Designing a minibinder against a DUF2240 family protein

Consider a histidine in a loop of our target, a DUF2240 family protein from Thermoplasmata. Its ring offers both a flat face and hydrogen-bonding nitrogens. Beside it runs a largely hydrophobic, helical surface with charged residues at its edges. We approach this site with a 70-residue helical minibinder. Every structure and every change in binding here is a computer's prediction, with no experimental observation behind it.

The target sequence: MNELKTLVAFVFQRSGKEKMKEKDFYMLLSFELGWLTPGEGLKVIEKAIEENLMERENGELRPTFDHKSEEIPLGFTFNREMLGEMEGDLFTRICAKIVNDGGTGEKKVRGEIQRMAERLHVYPEVAALVVARKNNIDIGEFMDEAKRFVEES

The starting binder: MSELKEAKKKLQEKMLSLLKLLIRYHERISENGGPDEEEIKELKEAFEEAEKEYEKELKKLEEEEKKESQ

Structure prediction before any mutation:
Amino acid sequence: MNELKTLVAFVFQRSGKEKMKEKDFYMLLSFELGWLTPGEGLKVIEKAIEENLMERENGELRPTFDHKSEEIPLGFTFNREMLGEMEGDLFTRICAKIVNDGGTGEKKVRGEIQRMAERLHVYPEVAALVVARKNNIDIGEFMDEAKRFVEES
Amino acid sequence: MSELKEAKKKLQEKMLSLLKLLIRYHERISENGGPDEEEIKELKEAFEEAEKEYEKELKKLEEEEKKESQ
């Protein structure tokens, strides 16, 4: 089902709180549970907010749904593989950001990226960054990952 | 084979360097009155140098592709 929703419910059920600081949330996932790194925990927070499963108010998080009634499967865990499946690959995430922030259709964006990759003789992932920048979309969050992607190619 | 792969990889690295400079320029514009004349000059020079490096790597890639076809 929706593992992210289950994760949010799990964290708040475990804490017994109706809201918590962002630091407490990602430190639970990383330090206490050992499921994710702190950085991966931060990605969970942003994804959960993006999907309207949590809201952020003054540095505190609260679930937007009835987390107390959510059923948590016995032996439930959440790992980076599950997080990766939600995040998608580099190309897909850059493309999604262009669509979401730029208000342009996915098919048009993908076509523009393909043409750019051909024109500049670069990988589709790098071309996606060029297209995003051309459309004044913030790509800083992708630059370190893109560098590693190229290094590992 | 390995030389073609390396040329492709270097071309990507040069494009990422260009993007990083553009990001830095955008960030600086957004801060406290933006960059002064000296910063603008330095950024323009860095961008021009990065463009030359990209063009150089593109030429190398084209040469390596030619060797593969022979």
């Amino acid at each position: 089902m929706n593992e992210l929703k289950t994760l949010v419910a799990f964290v708040f059920q475990r804490s017994g709180k109706e809201k918590m600081k962002e630091k407490d949330f990602y430190m639970l996932l990383s330090f206490e549970l050992g499921w994710l790194t702190p950085g991966e925990g931060l990605k969970v927070i942003e994804k959960a907010i993006e999907e309207n499963l949590m809201e952020r108010e003054n540095g505190e998080l609260r679930p937007t749904f009835d987390h107390k009634s959510e059923e948590i499967p016995l032996g439930f865990t959440f790992n980076r593989e599950m997080l990766g499946e939600m995040e998608g690959d580099l190309f897909t995430r850059i493309c999604a950001k262009i669509v979401n922030d730029g208000g342009t259709g996915e098919k048009k964006v993908r076509g523009e990226i393909q043409r750019m990759a051909e024109r500049l003789h670069v990988y589709p992932e790098v071309a996606a960054l060029v297209v995003a920048r051309k459309n004044n979309i913030d790509i800083g969050e992708f630059m370190d990952e893109a560098k590693r992607f190229v290094e590992e190619s | 084979m390995s030389e073609l792969k390396e040329a492709k990889k270097k071309l990507q690295e040069k494009m990422l360097s260009l993007l990083k400079l553009l990001i830095r320029y955008h960030e600086r514009i957004s801060e406290n009155g933006g960059p002064d004349e000296e910063e603008i000059k330095e950024l323009k020079e860095a961008f021009e140098e990065a463009e030359k490096e990209y063009e150089k790597e593109l030429k190398k890639l084209e040469e390596e592709e030619k060797k593969e076809s022979q």

That histidine is the target's His121. The binder's first helix lays Met15, Leu16, Leu19 and Ile23 along the hydrophobic surface, which includes the target's Val126, Val130, Met143 and Val150, while its second helix reaches the histidine's loop. Residues numbered above 100 belong to the target, and the others we discuss belong to the binder. Each round edits the baseline, meaning the best design so far, and is compared with it.

Round 1. With E13R and H26D, predicted binding is essentially unchanged. On the first helix, Glu13 only grazes Val150 and His26 only grazes Arg133. Now Arg13 forms a salt bridge with Glu151, and Asp26 forms another with Arg133. Exposed charge pairs compete with water, which may be why they add so little. The baseline stays.

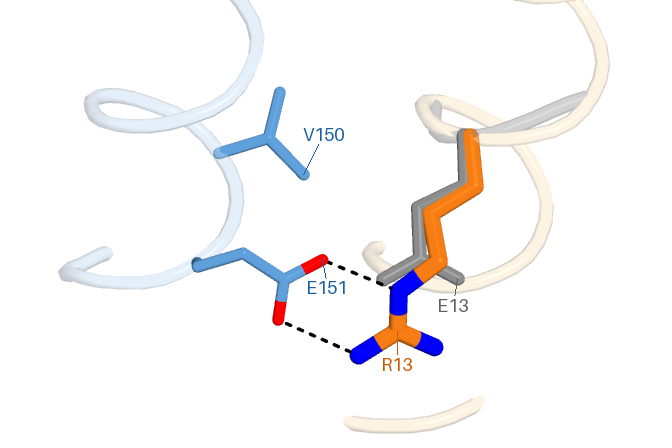
E13R near the target's Val150 and Glu151, with the old side chain in gray, the new one in orange and target residues in blue. Each close-up shows one of several predicted models, with close polar atoms joined by dashes; some don't hold up in repeat predictions, and the text doesn't count them.

Round 2. Q12T and L19I leave the design ranking about level. Thr12 keeps the glutamine's hydrogen bond to the Tyr123 backbone and trades Val122 for Val126, while Lys8 settles against the histidine's loop. Ile19 holds Val130 and Met143 but loses the leucine's reach to Leu129, Arg133 and Ile139. Gains and losses may cancel, and neither edit is kept.

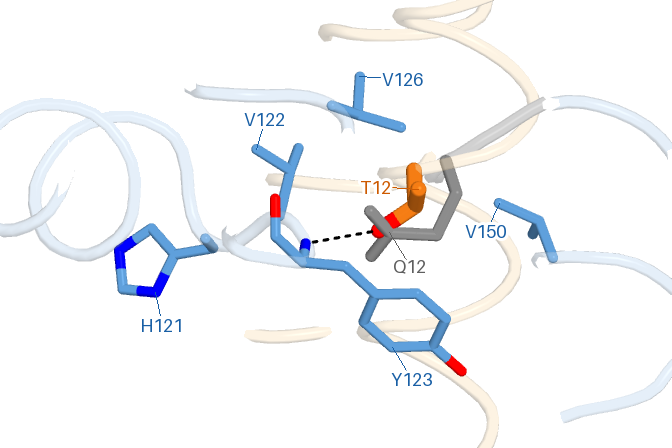
Q12T among the target's His121, Val122, Tyr123, Val126 and Val150.

Round 3. Next come M15F, L19F, I23F and L58H, and the predicted effect is strongly negative. The variant cannot be placed reliably on the target, so we have no new contacts to read. Met15, Leu19 and Ile23 all lie against the hydrophobic surface, and Leu58 touches His121. Rigid phenyl rings plausibly crowd that surface, though no single edit can be blamed. We discard the set.

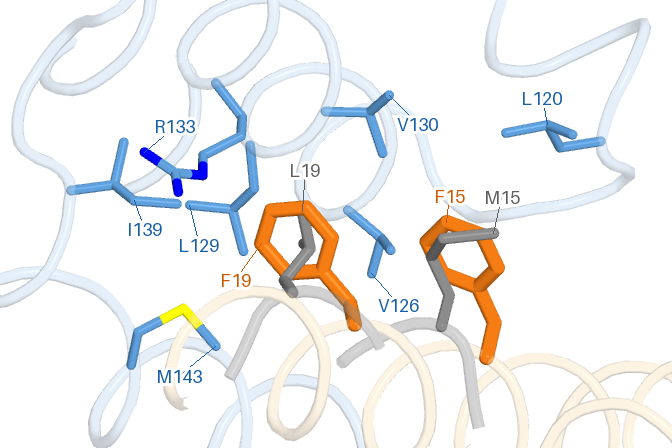
L19F and M15F with the target's Leu120, Val126, Leu129, Val130 and Met143.

Round 4. The variant carrying Q12T, K20A, H26D and L61Y is expected to be a stronger binder. Ala20 removes a positive charge that sits close to the target's Lys147. On the second helix, Tyr61 rests against His121, which Leu61 only brushes, although Leu58 loosens its own contact there. Thr12 adds Val126, Lys8 meets the loop, and Asp26 pairs with Arg133. Since Q12T and H26D have each appeared without a gain, relieved repulsion or the new aromatic contact may matter more, but neither is isolated. All four edits enter the baseline.

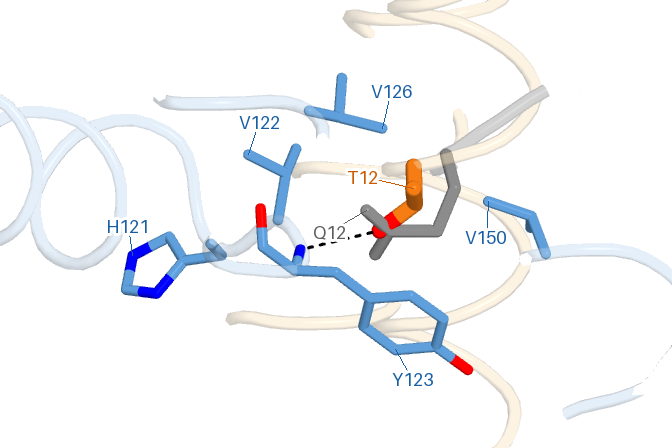
Q12T beside the target's Val122, Tyr123, Val126 and Val150.

Round 5. T12Y with D26H is predicted to weaken binding sharply, and no trustworthy complex emerges. His26 gives up the salt bridge to Arg133, but the starting design manages with that histidine. Suspicion therefore falls on Tyr12, probably too bulky for the threonine's place among Val122, Tyr123, Val126 and Val150. Both edits are dropped.

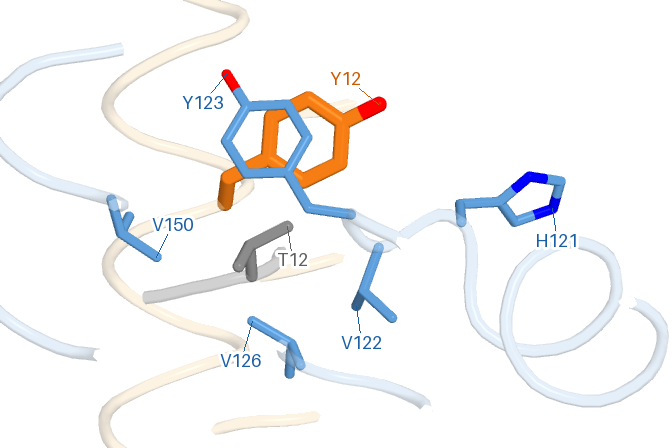
T12Y with the target's Val122, Tyr123, Val126 and Val150.

Round 6. After M15V and L58H, predicted binding is about the same. The shorter Val15 keeps Val122 and Val126 but loses the methionine's contacts with Leu120 and Val130. Meanwhile His58, replacing a loosely engaged leucine, lies against Leu120 and His121 and hydrogen-bonds to the Arg119 backbone, and Glu62 bonds to His121. The second helix may be making up for the first. We keep the baseline.

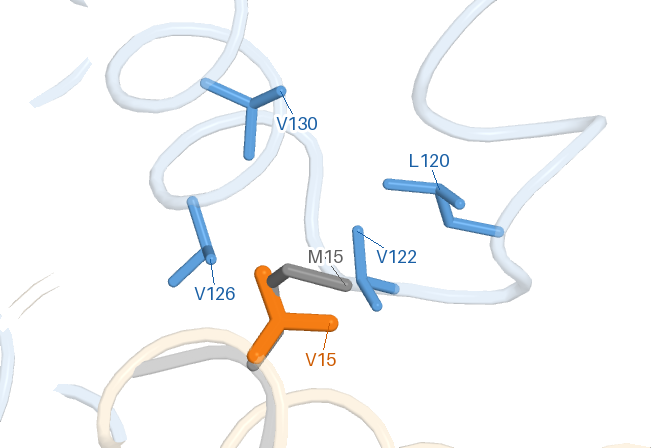
M15V facing the target's Leu120, Val122, Val126 and Val130.

Round 7. Combining E13I, L16E, L22R and D26L gives a design that ranks lower. Ile13 touches Val150 just as the glutamate does. Glu16, however, brings a charge to the hydrophobic surface and loses the leucine's hold on Val126, Ala146 and Val150. Around Arg133, Arg22 swaps a packing contact for a nearby like charge, and Leu26 removes the salt bridge. Any of these could contribute, and none of the edits goes forward.

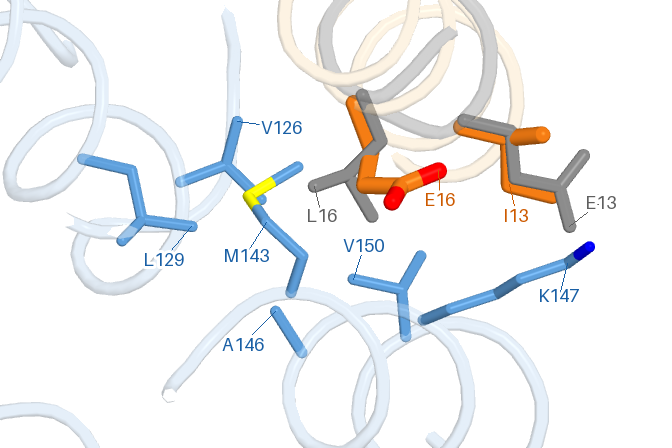
L16E and E13I near the target's Val126, Met143, Ala146, Lys147 and Val150.

Round 8. With K8M, K9Y, T12M and Y61S, predicted binding is greatly reduced. The model finds no convincing placement, so we can only ask what is given up. Lys8 lines the histidine's loop, Lys9 hydrogen-bonds to the backbone of Glu151 and Ser153, Thr12 bonds to the Tyr123 backbone, and Tyr61 covers His121. Disturbing these anchors together is probably too much, and the baseline stands.

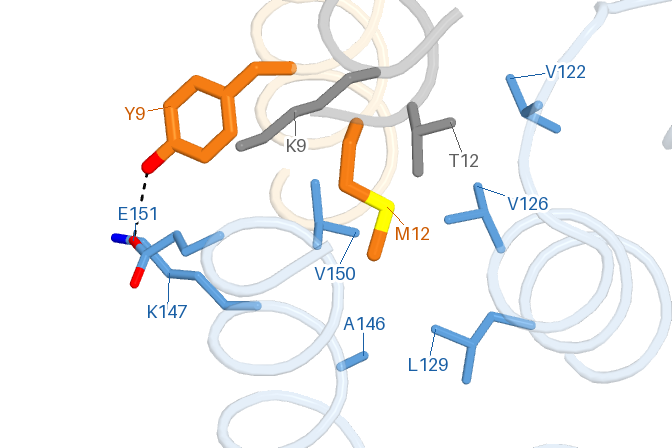
T12M and K9Y with the target's Val122, Val126, Val150 and Glu151.

Round 9. E13D, A20T, L22Y and Y61D yield what is expected to be a much weaker binder. Asp13 and Tyr22 only skim Val150 and Arg133, where their predecessors sit firmly, and Thr20, like the alanine, makes little contact. Asp61 lets go of His121. The binder also shifts, and Tyr54 loses its hydrogen bond to the Leu120 backbone. A loosened second helix may be part of the cause. We set these edits aside.

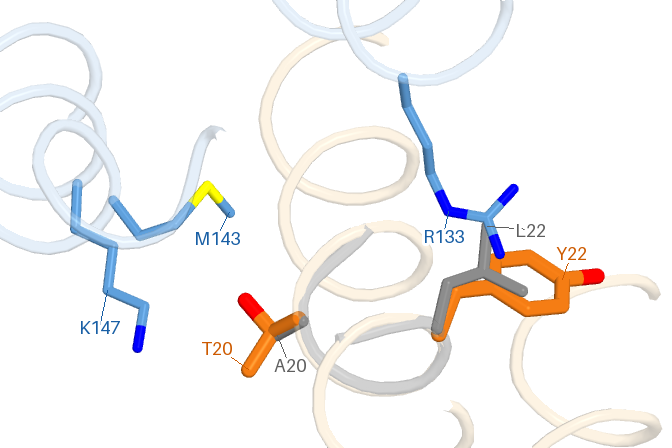
L22Y and A20T near the target's Arg133, Met143 and Lys147.

Round 10. For M15A and Y54I, the predicted effect is negative. Ala15 hardly reaches Val122 and Val126, likely leaving a gap where the methionine spans Leu120 to Val130. Ile54 has no hydroxyl to offer the Leu120 backbone and makes no lasting contact, and Leu22 slips from Arg133. We cannot apportion the loss, and we keep neither edit.

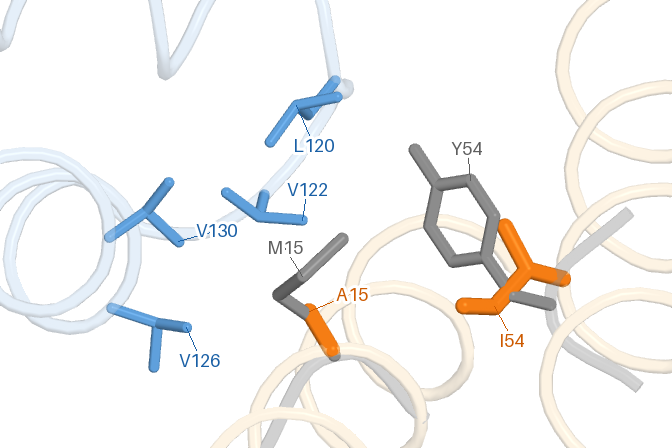
M15A and Y54I with the target's Leu120, Val122, Val126 and Val130.

Round 11. The pair I23V and L58K is predicted to strengthen binding. Val23 retains Ile139 and Met143 and also meets Gly140, perhaps because a smaller side chain sits closer. Lys58 lies along His121, which the baseline's leucine scarcely reaches. Leu19 picks up Ile139 and Glu62 bonds to His121, though both also happen in round 6 without a net gain. The edits share the credit and join the baseline.

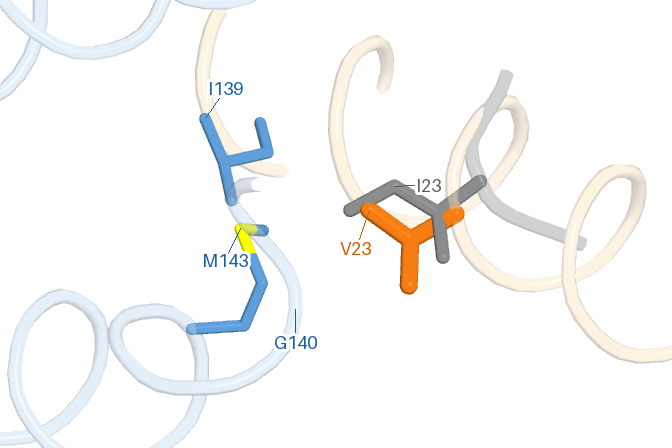
I23V beside the target's Ile139, Gly140 and Met143.

Round 12. With L11V and E64Q, the design ranks higher. Val11 touches His121 as the leucine does, and position 64, on the second helix, stays clear of the target with either side chain. Elsewhere Met15 firms up against Val122, while Leu19 loses Ile139. These small shifts do not really explain the gain. Both edits are carried forward.

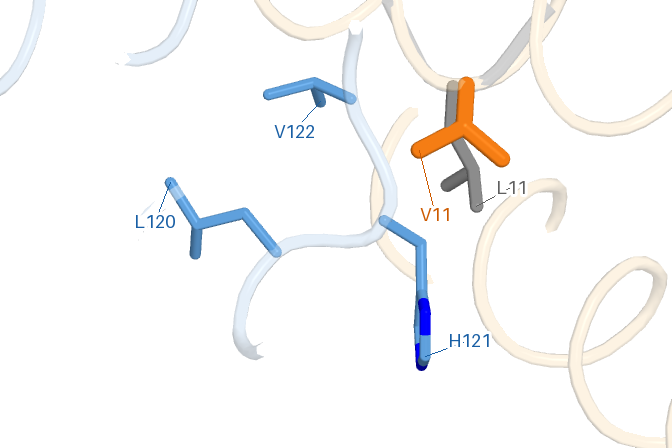
L11V next to the target's Leu120, His121 and Val122.

Round 13. K8Q and S30T make no appreciable difference to predicted binding. Gln8 gives up the lysine's contact with His121, keeps Val122 and Tyr123, and adds a hydrogen bond to the Val122 backbone, apparently an even exchange. Position 30 is off the interface before and after. The baseline is retained.

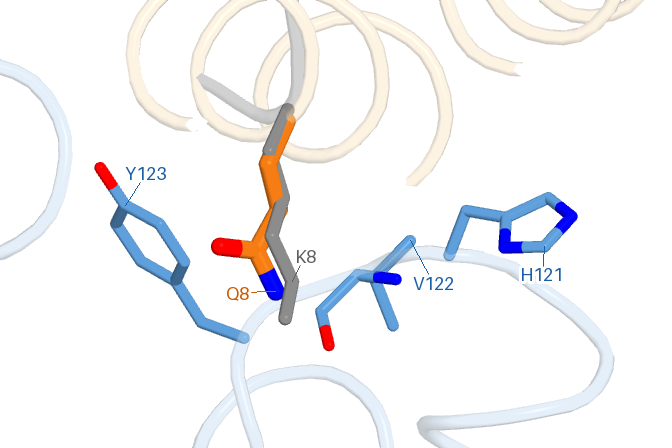
K8Q alongside the target's His121, Val122 and Tyr123.

Round 14. Under K8S, L22Q, V23T and Y54D, the design ranks far lower. Ser8 hydrogen-bonds to the His121 backbone but loses the lysine's packing along the loop. Gln22 stays against Arg133 and adds a hydrogen bond. Thr23, a polar counterpart of valine, only brushes Ile139 and Met143, and Asp54 loses the tyrosine's bond to Leu120. The new hydrogen bonds seem not to repay what is lost, so the set is rejected.

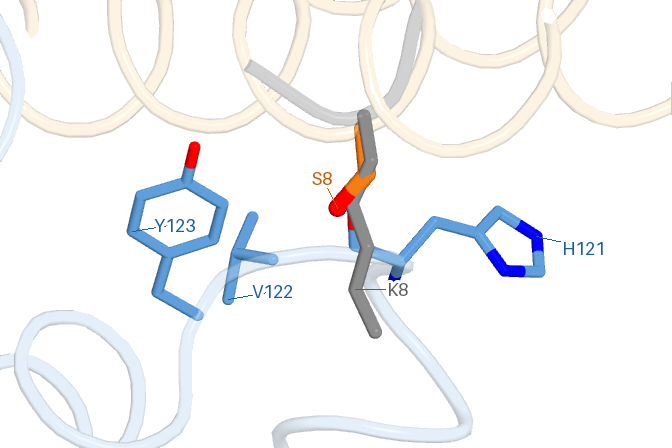
K8S alongside the target's His121, Val122 and Tyr123.

Round 15. T12Q, L16P, D26H and N32S have a severely negative predicted effect, leaving the binder's position uncertain. Gln12 and His26 merely restore starting residues, and position 32 lies in a binder loop away from the target. That points to Pro16, which likely distorts the first helix while removing the leucine that meets Val126, Ala146, Lys147 and Val150. Nothing is kept.

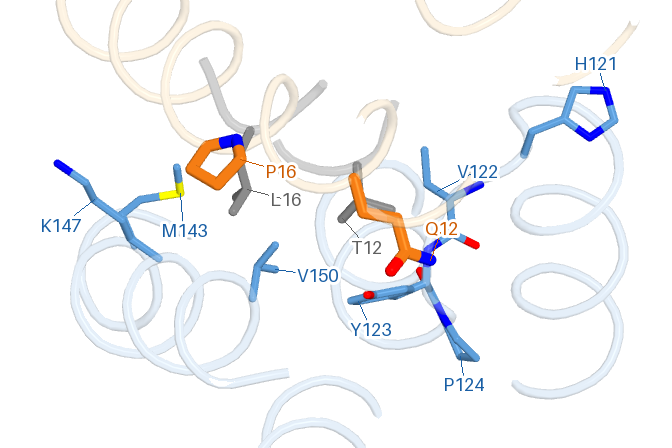
L16P and T12Q, laid onto the earlier design's pose, with the target's Val122, Tyr123, Met143, Lys147 and Val150.

Round 16. K8Q returns, now with I40L, and predicted binding is effectively unchanged. Gln8 again exchanges the His121 contact for a bond to the Val122 backbone, while position 40, on the second helix, does not engage the target either way. Glutamine looks like a fair substitute for Lys8, but the baseline holds.

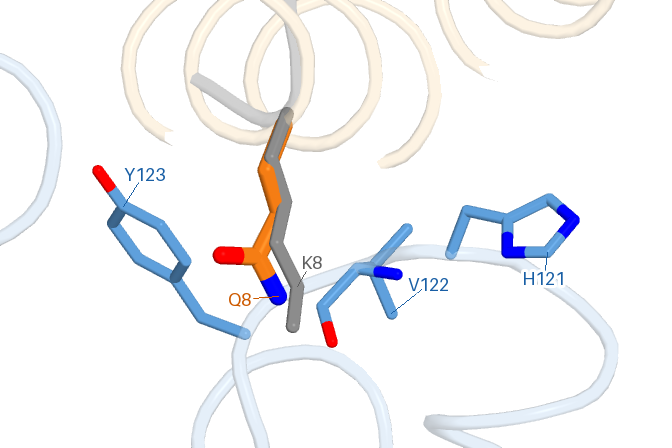
K8Q with the target's His121, Val122 and Tyr123.

Round 17. With K10Q and E13R, the design is expected to bind about as well as the baseline. Neither Lys10 nor Gln10 holds on to the target. Arg13 leaves the glutamate's spot on Val150 to form a salt bridge with Glu151, and as in round 1, no benefit shows. We adopt neither edit.

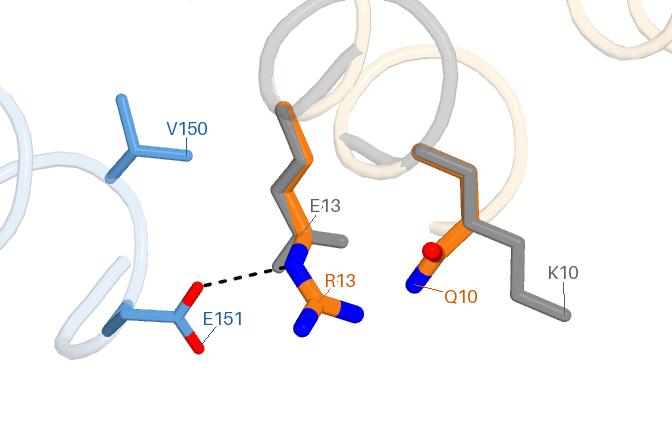
E13R and K10Q with the target's Val150 and Glu151.

The best design is therefore the one from round 12. It carries L11V, Q12T, K20A, I23V, H26D, L58K, L61Y and E64Q, has a confidently modelled interface, and is predicted to bind far more strongly than the start.

Its sequence: MSELKEAKKKVTEKMLSLLALLVRYDERISENGGPDEEEIKELKEAFEEAEKEYEKEKKKYEEQEKKESQ

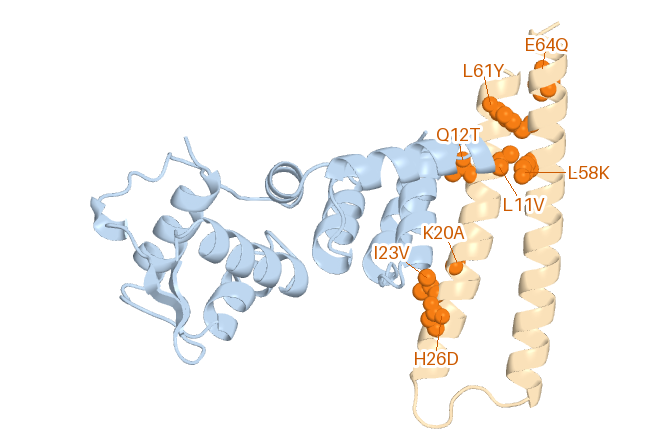
The whole final complex, with the target in pale blue, the binder in pale orange and side chains that differ from the start as orange spheres.

So what does this target want? Remembering that every edit is tested in company, the predictions favor an unbroken first helix with aliphatic side chains at binder positions 15, 16, 19 and 23, covering the surface from the target's Leu120 to Val150. A compact Thr12 fits beside them and bonds to the Tyr123 backbone. Lysine or glutamine at position 8 lines the loop, and Lys9 holds the backbone near the target's C-terminus.

At His121, the predictions favor a surround of Val11, Lys58, Tyr61 and the hydrogen-bonding Glu62, with Tyr54 anchored to the Leu120 backbone. At the charged edges, they favor Leu22 and Asp26 by Arg133 and a neutral residue at position 20 by Lys147, although an added salt bridge need not bring a gain.

The poorer predictions come from designs that crowd the hydrophobic surface with aromatic rings, put charge or proline at position 16, shrink position 15 to alanine, make position 23 polar, bring a positive charge up to Arg133, or give up the tyrosines at 54 and 61. Those are the changes to avoid.